# Fitting a helical minibinder to archaeal UreE

The target is a putative urease accessory protein UreE from Archaea, and its site poses a problem of mixed chemistry. A helix studded with valine, alanine and glycine lies beside hydrophobic strand residues, while charged loops line the rim. A binder has to cover the nonpolar middle and still accommodate the polar groups around it.

Target sequence: MSTSIQVSSIIGNIKRDSTLRARYEEMSRQGLCEVVKINRIESERVRMRKVTDKGSDVIITLPQGFRLRHGDVIHLSNERMVVVELEEENLAMIRIMDDTPIDHVVEIAVRIGHTIGNLHRPIKVEDRSIYFPIQTDTEIEMLKRLLNTILTHVVIEKTRMIFEPEEGIEVHEH

Starting binder, 82 residues: MIDETLERVKEFFIEEDKPSEEELKILEKGLKKLKKMIKKGKSKKEIISYTTKLSSLMSYYPGKDVKKLKKDLEKLMKKFSN

Modelled complex:
């Protein structure tokens, strides 16, 4: 019980593998799931030592090029499952209103993208909402100034949630 | 998607202040794809997502070559919003 859990690979992810998710739900009901909490910057590291929410010592050593994601299973035995949980971050949310005509939507999206790109921030787009990390609440007021010409078409709010940015842009057909 | 530390393992942003030839080609293809999506009448959600990402990537770089692509995106924006 006192030995460290050695992690050299990622078993899978409970958000992408339905079999693993079913196992997670079963083991969670049995009290056998443990969580390693990490922030987004730590998720980029290949070496770290963490303590789970139940006190287990975990030593993670992954090959170069790997990163931890929210919901990754890093240990699985009959006695326990260890799952990675990303910490929530403060984000700006910019939501384009549903009543915006399609011919205006392109202009609004261009302006939002331009503003965030100039700030060198990662983004996540979900539905009609664009998210990016912020440091302080004063950045919300800065955004309103930067996006003044489209304020009647968007809602700008602070939110707190798990943030996993977009990895690129798809250029393939179909 | 874009990490503030440019040295991260983002597919697009293994980079410096200036985009690589490969990155420029991706942006050019991205603009072409956006034009197609608009012409095909893709949903508002799809247009918002793609345009925002493309505009963000173009605006990340200060270089002359990206400035031309930004102009082309602005022309598309103006033509479509009419």
């Amino acid at each position: 019980m006192s030995t460290s859990i050695q992690v050299s690979s990622i078993i899978g992810n409970i958000k992408r593998d339905s079999t693993l998710r079913a196992r997670y739900e079963e083991m969670s009901r049995q009290g056998l799931c443990e969580v390693v909490k990490i922030n987004r910057i730590e998720s980029e590291r290949v070496r770290m030592r963490k303590v789970t929410d139940k006190g287990s010592d975990v030593i993670i050593t992954l090959p170069q090029g790997f990163r931890l994601r929210h919901g990754d299973v890093i240990h699985l035995s009959n006695e326990r499952m260890v799952v990675v949980e990303l910490e929530e971050e403060n984000l700006a949310m910019i939501r384009i209103m549903d009543d915006t005509p399609i011919d205006h939507v392109v202009e609004i999206a261009v302006r939002i993208g331009h503003t965030i790109g100039n700030l060198h921030r990662p983004i996540k787009v979900e539905d009609r909402s664009i998210y990016f990390p912020i440091q302080t609440d004063t950045e919300i007021e800065m955004l309103k100034r930067l996006l003044n010409t489209i304020l009647t078409h968007v809602v700008i709010e602070k939110t707190r949630m798990i943030f996993e940015p977009e990895e690129g842009i798809e250029v393939h057909e179909h | 998607m874009i990490d503030e530390t440019l040295e991260r393992v983002k597919e697009f942003f293994i980079e410096e202040d200036k985009p690589s030839e490969e990155e420029l080609k991706i942006l050019e293809k991205g603009l072409k794809k956006l034009k197609k999506m608009i012409k095909k009448g893709k949903s508002k959600k799809e247009i918002i997502s793609y345009t925002t990402k493309l505009s963000s990537l173009m605006s990340y770089y200060p270089g002359k070559d990206v400035k031309k692509l930004k102009k082309d995106l602005e022309k598309l924006m103006k033509k479509f919003s009419n």

Nothing here has been made or tested, and all structures and binding effects are computed predictions. Each trial mutates the template, meaning the best binder so far, and is judged against it. At the start, the binder's third helix supplies most of the contacts.

## Trial 1: I48→L, S55→I, S81→Y

In helix 3, I48 rests against target I96, V105 and R128. S55 hydrogen-bonds to the backbone of target V110 and H114 and sits against V110 and G113. S81, in the terminal loop, grazes target D103 and E107.

Modelled in complex with the target, this variant is seemingly a far weaker binder and is dropped. It docks differently, with I55 on target F66 and no lasting contact from L48 or Y81. Isoleucine cannot make the serine's side-chain hydrogen bonds, a plausible cause, though the three mutations are not separated.

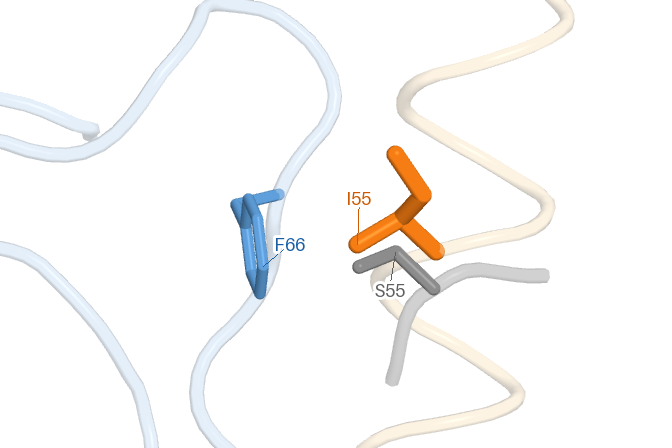
S55→I near target F66, with the old side chain gray, the new one orange and target residues blue. Only one of the repeated predictions is pictured each time, with dashes for its possible hydrogen bonds; the text goes by what most predictions agree on, which may be fewer bonds.

## Trial 2: S55→D

The same serine, hydrogen-bonded to the target helix, now changes alone to another small polar residue.

The predicted binding call is a large loss, and the template stands. No reliable docking emerges. Aspartate is charged and lacks a hydroxyl to donate a hydrogen bond, so it probably suits this close approach to the backbone poorly.

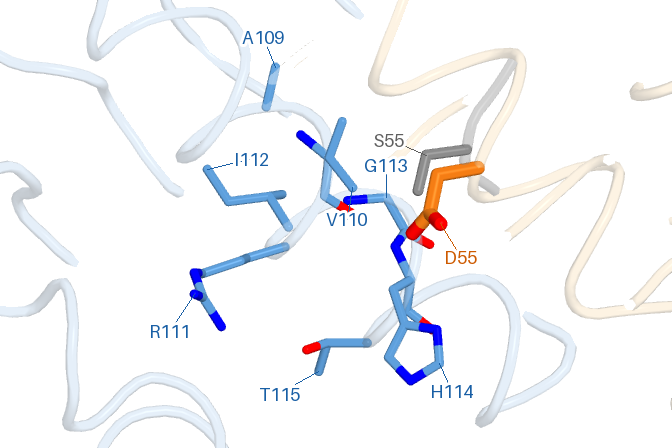
S55→D beside the target helix from A109 to T115.

## Trial 3: K53→S

K53, in helix 3, lies against target V125 and E166 and forms a salt bridge with the latter.

Predicted binding trails far behind that of the template, which is kept. The variant finds no convincing position on the target. Serine removes both the charge and the long nonpolar stem of lysine, and this trial cannot say which matters more.

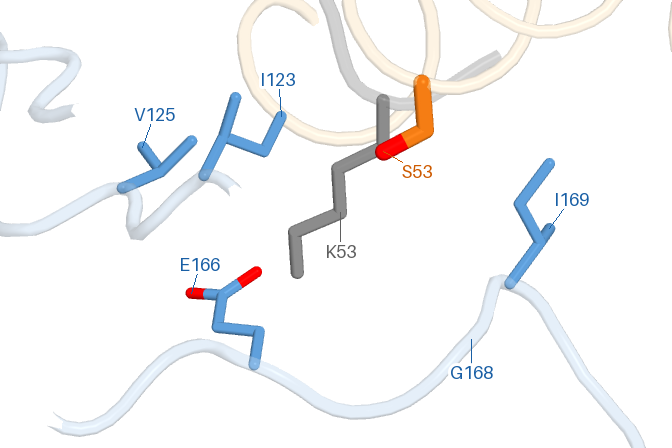
K53→S with target I123, V125, E166 and I169.

## Trial 4: E11→N

E11, in helix 1, has no persistent contact with the target.

Relative to the template, the mutation makes a better predicted binder, and this variant becomes the template. N11 makes no persistent contact either, and binder M77 loses its contact with target V106. Removing a negative charge might help near an acidic rim, but the contacts do not explain the gain.

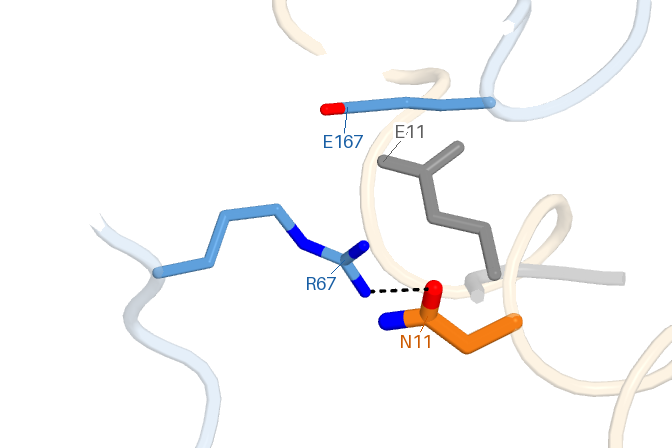
E11→N with target R67 and E167.

## Trial 5: N11→D, K36→N, Y60→F

N11 has no regular partner on the target. K36, in helix 2, forms a salt bridge with target E173, and Y60, in helix 3, leans on target H120.

Predicted binding after these mutations is sharply reduced, so none is kept. The complex has no dependable arrangement. The variant restores a negative charge, removes a positive one and deletes the tyrosine hydroxyl, and any of these could contribute.

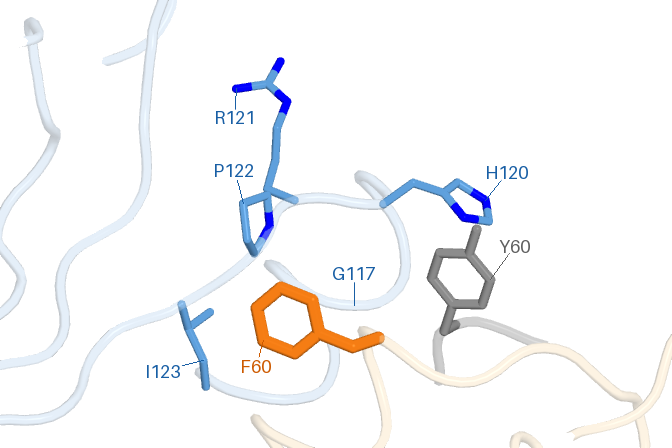
Y60→F with target G117, H120, R121, P122 and I123.

## Trial 6: S49→A

S49, in helix 3, sits against V125 on a target strand.

The variant loses much of its predicted affinity and is set aside. A49 still touches V125. Binder K40 even gains a salt bridge to target E173, while binder K53 reaches target I123 and hydrogen-bonds to the backbone of E166. These contacts do not account for the loss, and they show that added contacts need not improve a design.

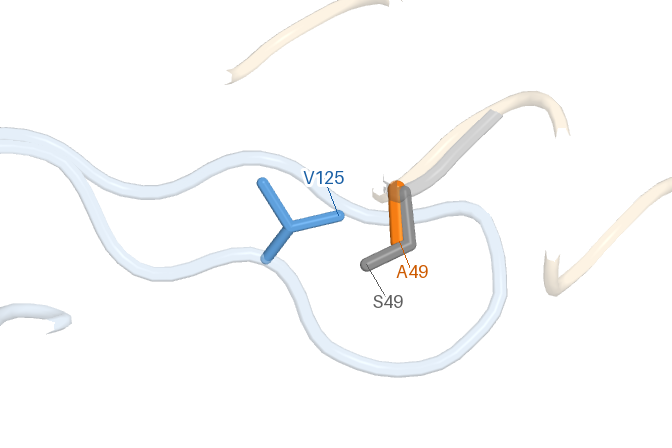
S49→A beside target V125.

## Trial 7: I2→P, I38→V, Y60→N

I2, in helix 1, makes no regular target contact. I38, in helix 2, brushes target V106, and Y60 rests on target H120.

The modelled variant appears to be a weaker binder, so the template stays. P2 remains uninvolved and V38 still brushes V106, but N60 only skims target G117 and H120. Losing the ring's broad contact is a reasonable explanation, although the proline or the smaller residue at 38 could also unsettle the binder's helices.

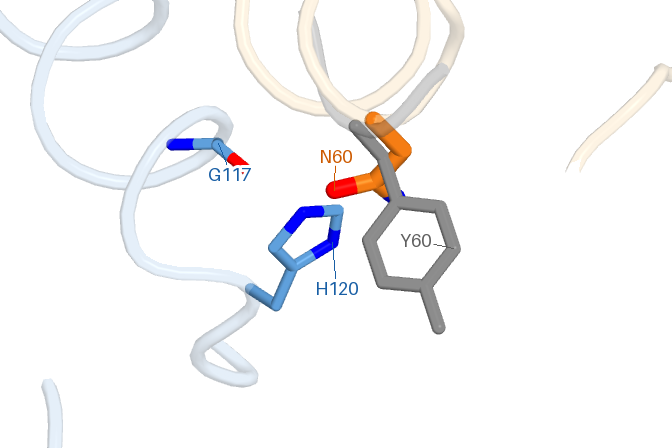
Y60→N with target G117 and H120.

## Trial 8: R8→Q, G30→V, F80→L

R8, in helix 1, has no stable target contact in this template. G30, in helix 2, lightly touches target I169 and V171, and F80, in helix 4, covers target D103 and V106.

The computed binding call is essentially no change, and the mutations are not adopted. L80 keeps both contacts, suggesting that an aromatic ring is optional here, while Q8 and V30 make no steady ones. Binder T51 gains target V106, binder K29 leaves target V171, and binder K33 loses its hydrogen bond to the backbone of target E170. These small changes may offset one another.

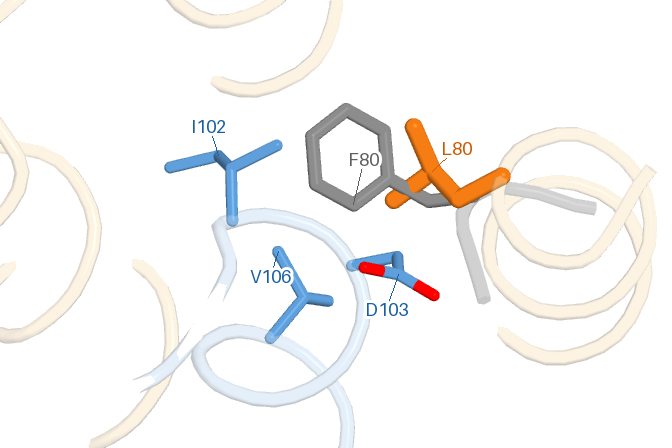
F80→L with target I102, D103 and V106.

## Trial 9: S56→V

S56, in helix 3, faces G113 on the target helix.

Predicted binding falls well short of the template's, and the variant is discarded. V56 reaches target I123 and I130, but the binder shifts. Binder I48 trades target I96 for I102, binder S49 engages target D127, and binder K44 loses its hydrogen bonds to the backbone of target D98 and T100. Valine suits its new neighbours chemically, so the cost may lie in how the rest of this helix fits after the shift.

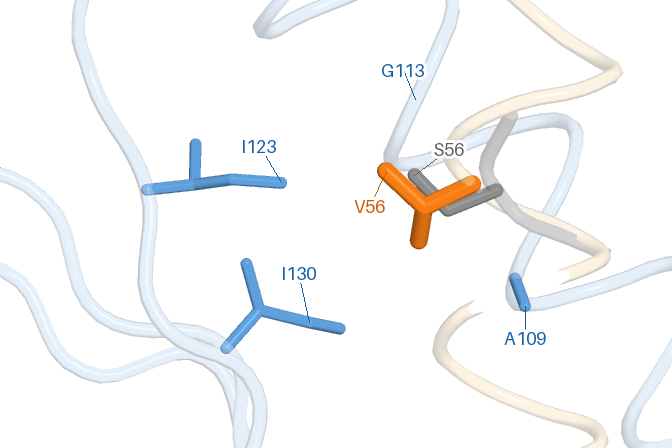
S56→V with target A109, G113, I123 and I130.

## Trial 10: L6→Y

L6, in helix 1, lies against E170 in a target loop.

The mutation gives a roughly equivalent predicted binder, and the template is retained. Y6 touches the same glutamate. This rim position seems to have room for a ring without profiting from it.

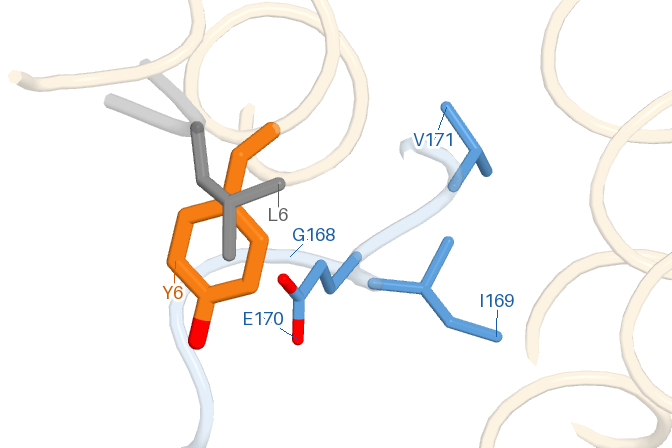
L6→Y beside target G168, I169, E170 and V171.

## Trial 11: K44→V, S49→A, S56→V

All three positions are in helix 3. K44 hydrogen-bonds to the backbone of target D98 and T100 and touches I102. S49 meets target V125, and S56 faces target G113.

Binding is tentatively improved in the prediction, and all three mutations enter the template. V44 only brushes target I102, V105 and R128, A49 stays on V125, and V56 contacts G113 and I123. The binder shifts, bringing its T5 onto target D103, V106 and E107. Binder K29 and K33 leave target V171, and K33 loses its hydrogen bond to the backbone of E170.

S49→A and S56→V each fare badly alone, so their effects depend on context. Perhaps giving up the lysine's hydrogen bonds lets a more hydrophobic helix settle into a new position. K44→V is not tested alone, and the credit belongs to the combination.

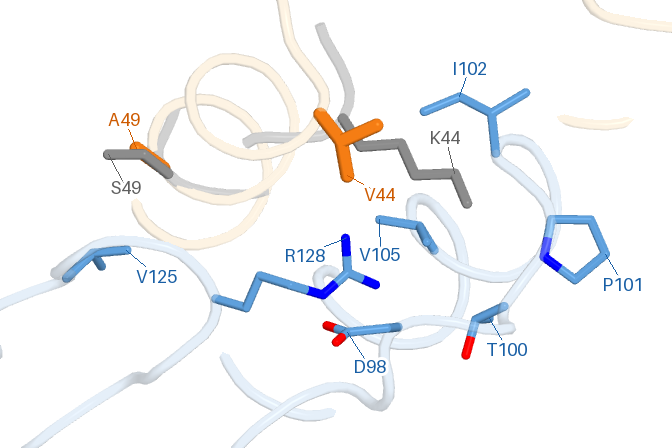
K44→V and S49→A with target D98, T100, I102, V105, V125 and R128.

## Trial 12: K53→F

In the current template, K53 lies across target V125 and I169 and retains its salt bridge to E166.

The variant is predicted to keep about the same affinity and is not carried forward. F53 gives up the salt bridge but covers target I123, V125 and I169. Together with the serine result on an earlier template, this suggests that the position needs nonpolar bulk, and that extra packing can make up for the charge.

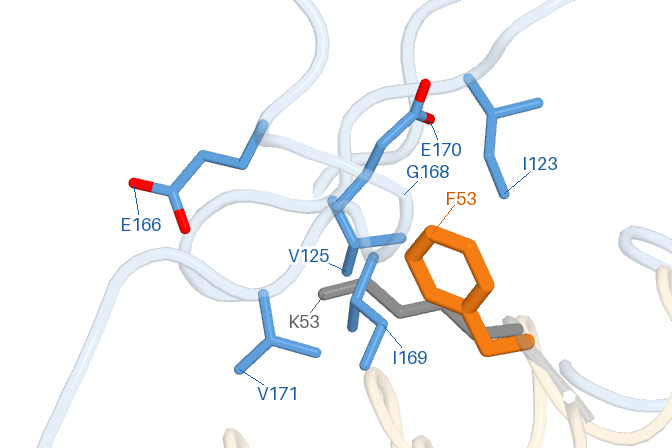
K53→F with target I123, V125, E166 and I169.

## Trial 13: V9→G, I48→T, K79→M

V9, in helix 1, now touches target V110. I48 rests against target I96, V105 and R128, and K79, in helix 4, hydrogen-bonds to the backbone of target E167.

In the modelled complex, this variant looks like a far weaker binder, and it is dropped. It binds in another orientation, where G9 has no lasting contact and T48 meets target V125 and I130. M79 touches target H104 and E107, with a backbone hydrogen bond to E107. Stripping hydrophobic surface from positions 9 and 48 probably undermines the earlier fit, but no single mutation can be blamed.

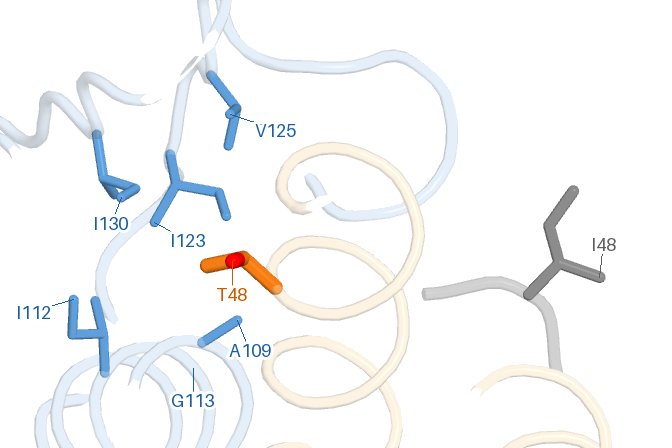
I48→T with target A109, G113, I123, V125 and I130.

## Trial 14: V44→A, L57→M, K79→E

V44 grazes target I102, V105 and R128. L57, in helix 3, has no regular contact in this template, and K79 bonds to the backbone of target E167.

The predicted binding call is about even, so the template stays. A44 still grazes I102 and R128, and M57 remains uninvolved. E79 loses the hydrogen bond and sits near the like charge of target E166, which binder K53 now also packs against. These positions appear tolerant, unless opposing effects cancel.

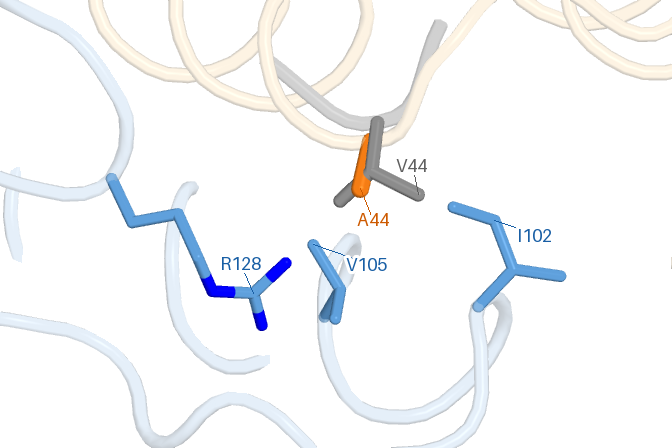
V44→A with target I102, V105 and R128.

## Trial 15: S55→K

S55 still sits against target V110 and G113, hydrogen-bonded to the backbone of V110 and H114.

Predicted binding lags far behind the template's, and the mutation is rejected. The binder docks differently, with K55 on target H114, G117 and N118. Hydrophobic, acidic and basic replacements all accompany large predicted losses, suggesting that the space calls for serine's small size and hydroxyl.

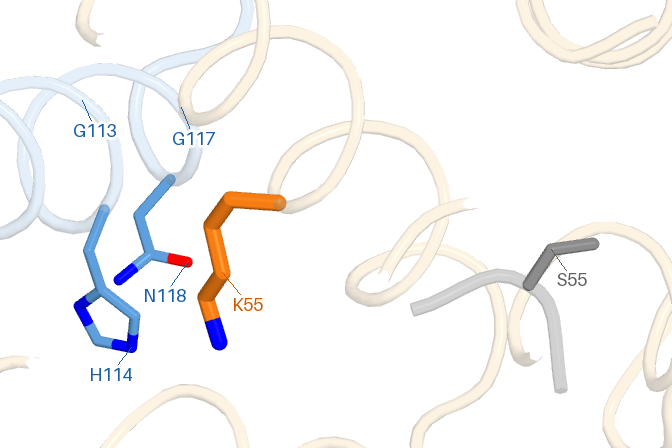
S55→K with target G113, H114, G117 and N118.

## The resulting design

The best design comes from trial 11 and carries E11→N, K44→V, S49→A and S56→V. It is predicted to bind far better than the starting binder, with a confidently modelled interface.

Final sequence: MIDETLERVKNFFIEEDKPSEEELKILEKGLKKLKKMIKKGKSVKEIIAYTTKLSVLMSYYPGKDVKKLKKDLEKLMKKFSN

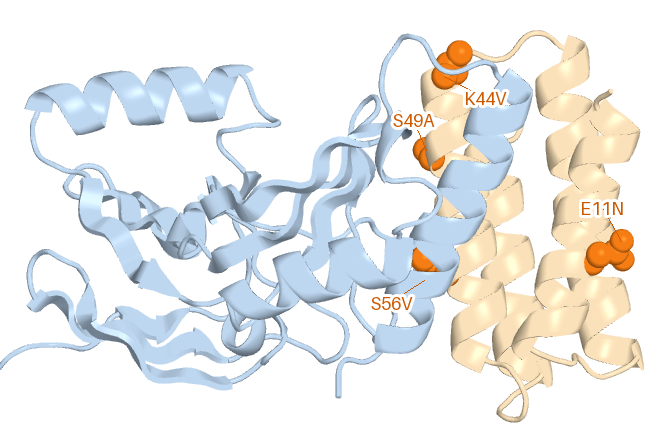
The final complex, with the target pale blue, the binder pale orange and side chains that differ from the start as orange spheres.

## What this target wants

The predictions favor an interface built around binder helix 3. Its clearest requirement is serine at 55, close against the target backbone at V110 and H114. Position 53 needs a large side chain over target V125 and I169, either lysine with its salt bridge to E166 or phenylalanine with wider packing. I48 on target I96 and V105, and Y60 on target H120, look worth keeping, though both are changed only alongside other mutations. Alanine at 49 and valine at 56 are favored as a set with valine at 44, where alanine also appears acceptable.

Helix 1 completes the modelled interface. Binder T5, V9, F12 and F13 cover the target helix between D103 and H114, with a salt bridge from R8 to target E107 and a hydrogen bond from D17 to target H114. Asparagine is favored over glutamate at binder position 11, for reasons that remain unclear.

The predictions argue against bulk or charge at 55, a small side chain at 53, and introducing A49 or V56 alone. On this surface, a side chain that matches its immediate neighbours seems to help only when the whole helix can sit well with it.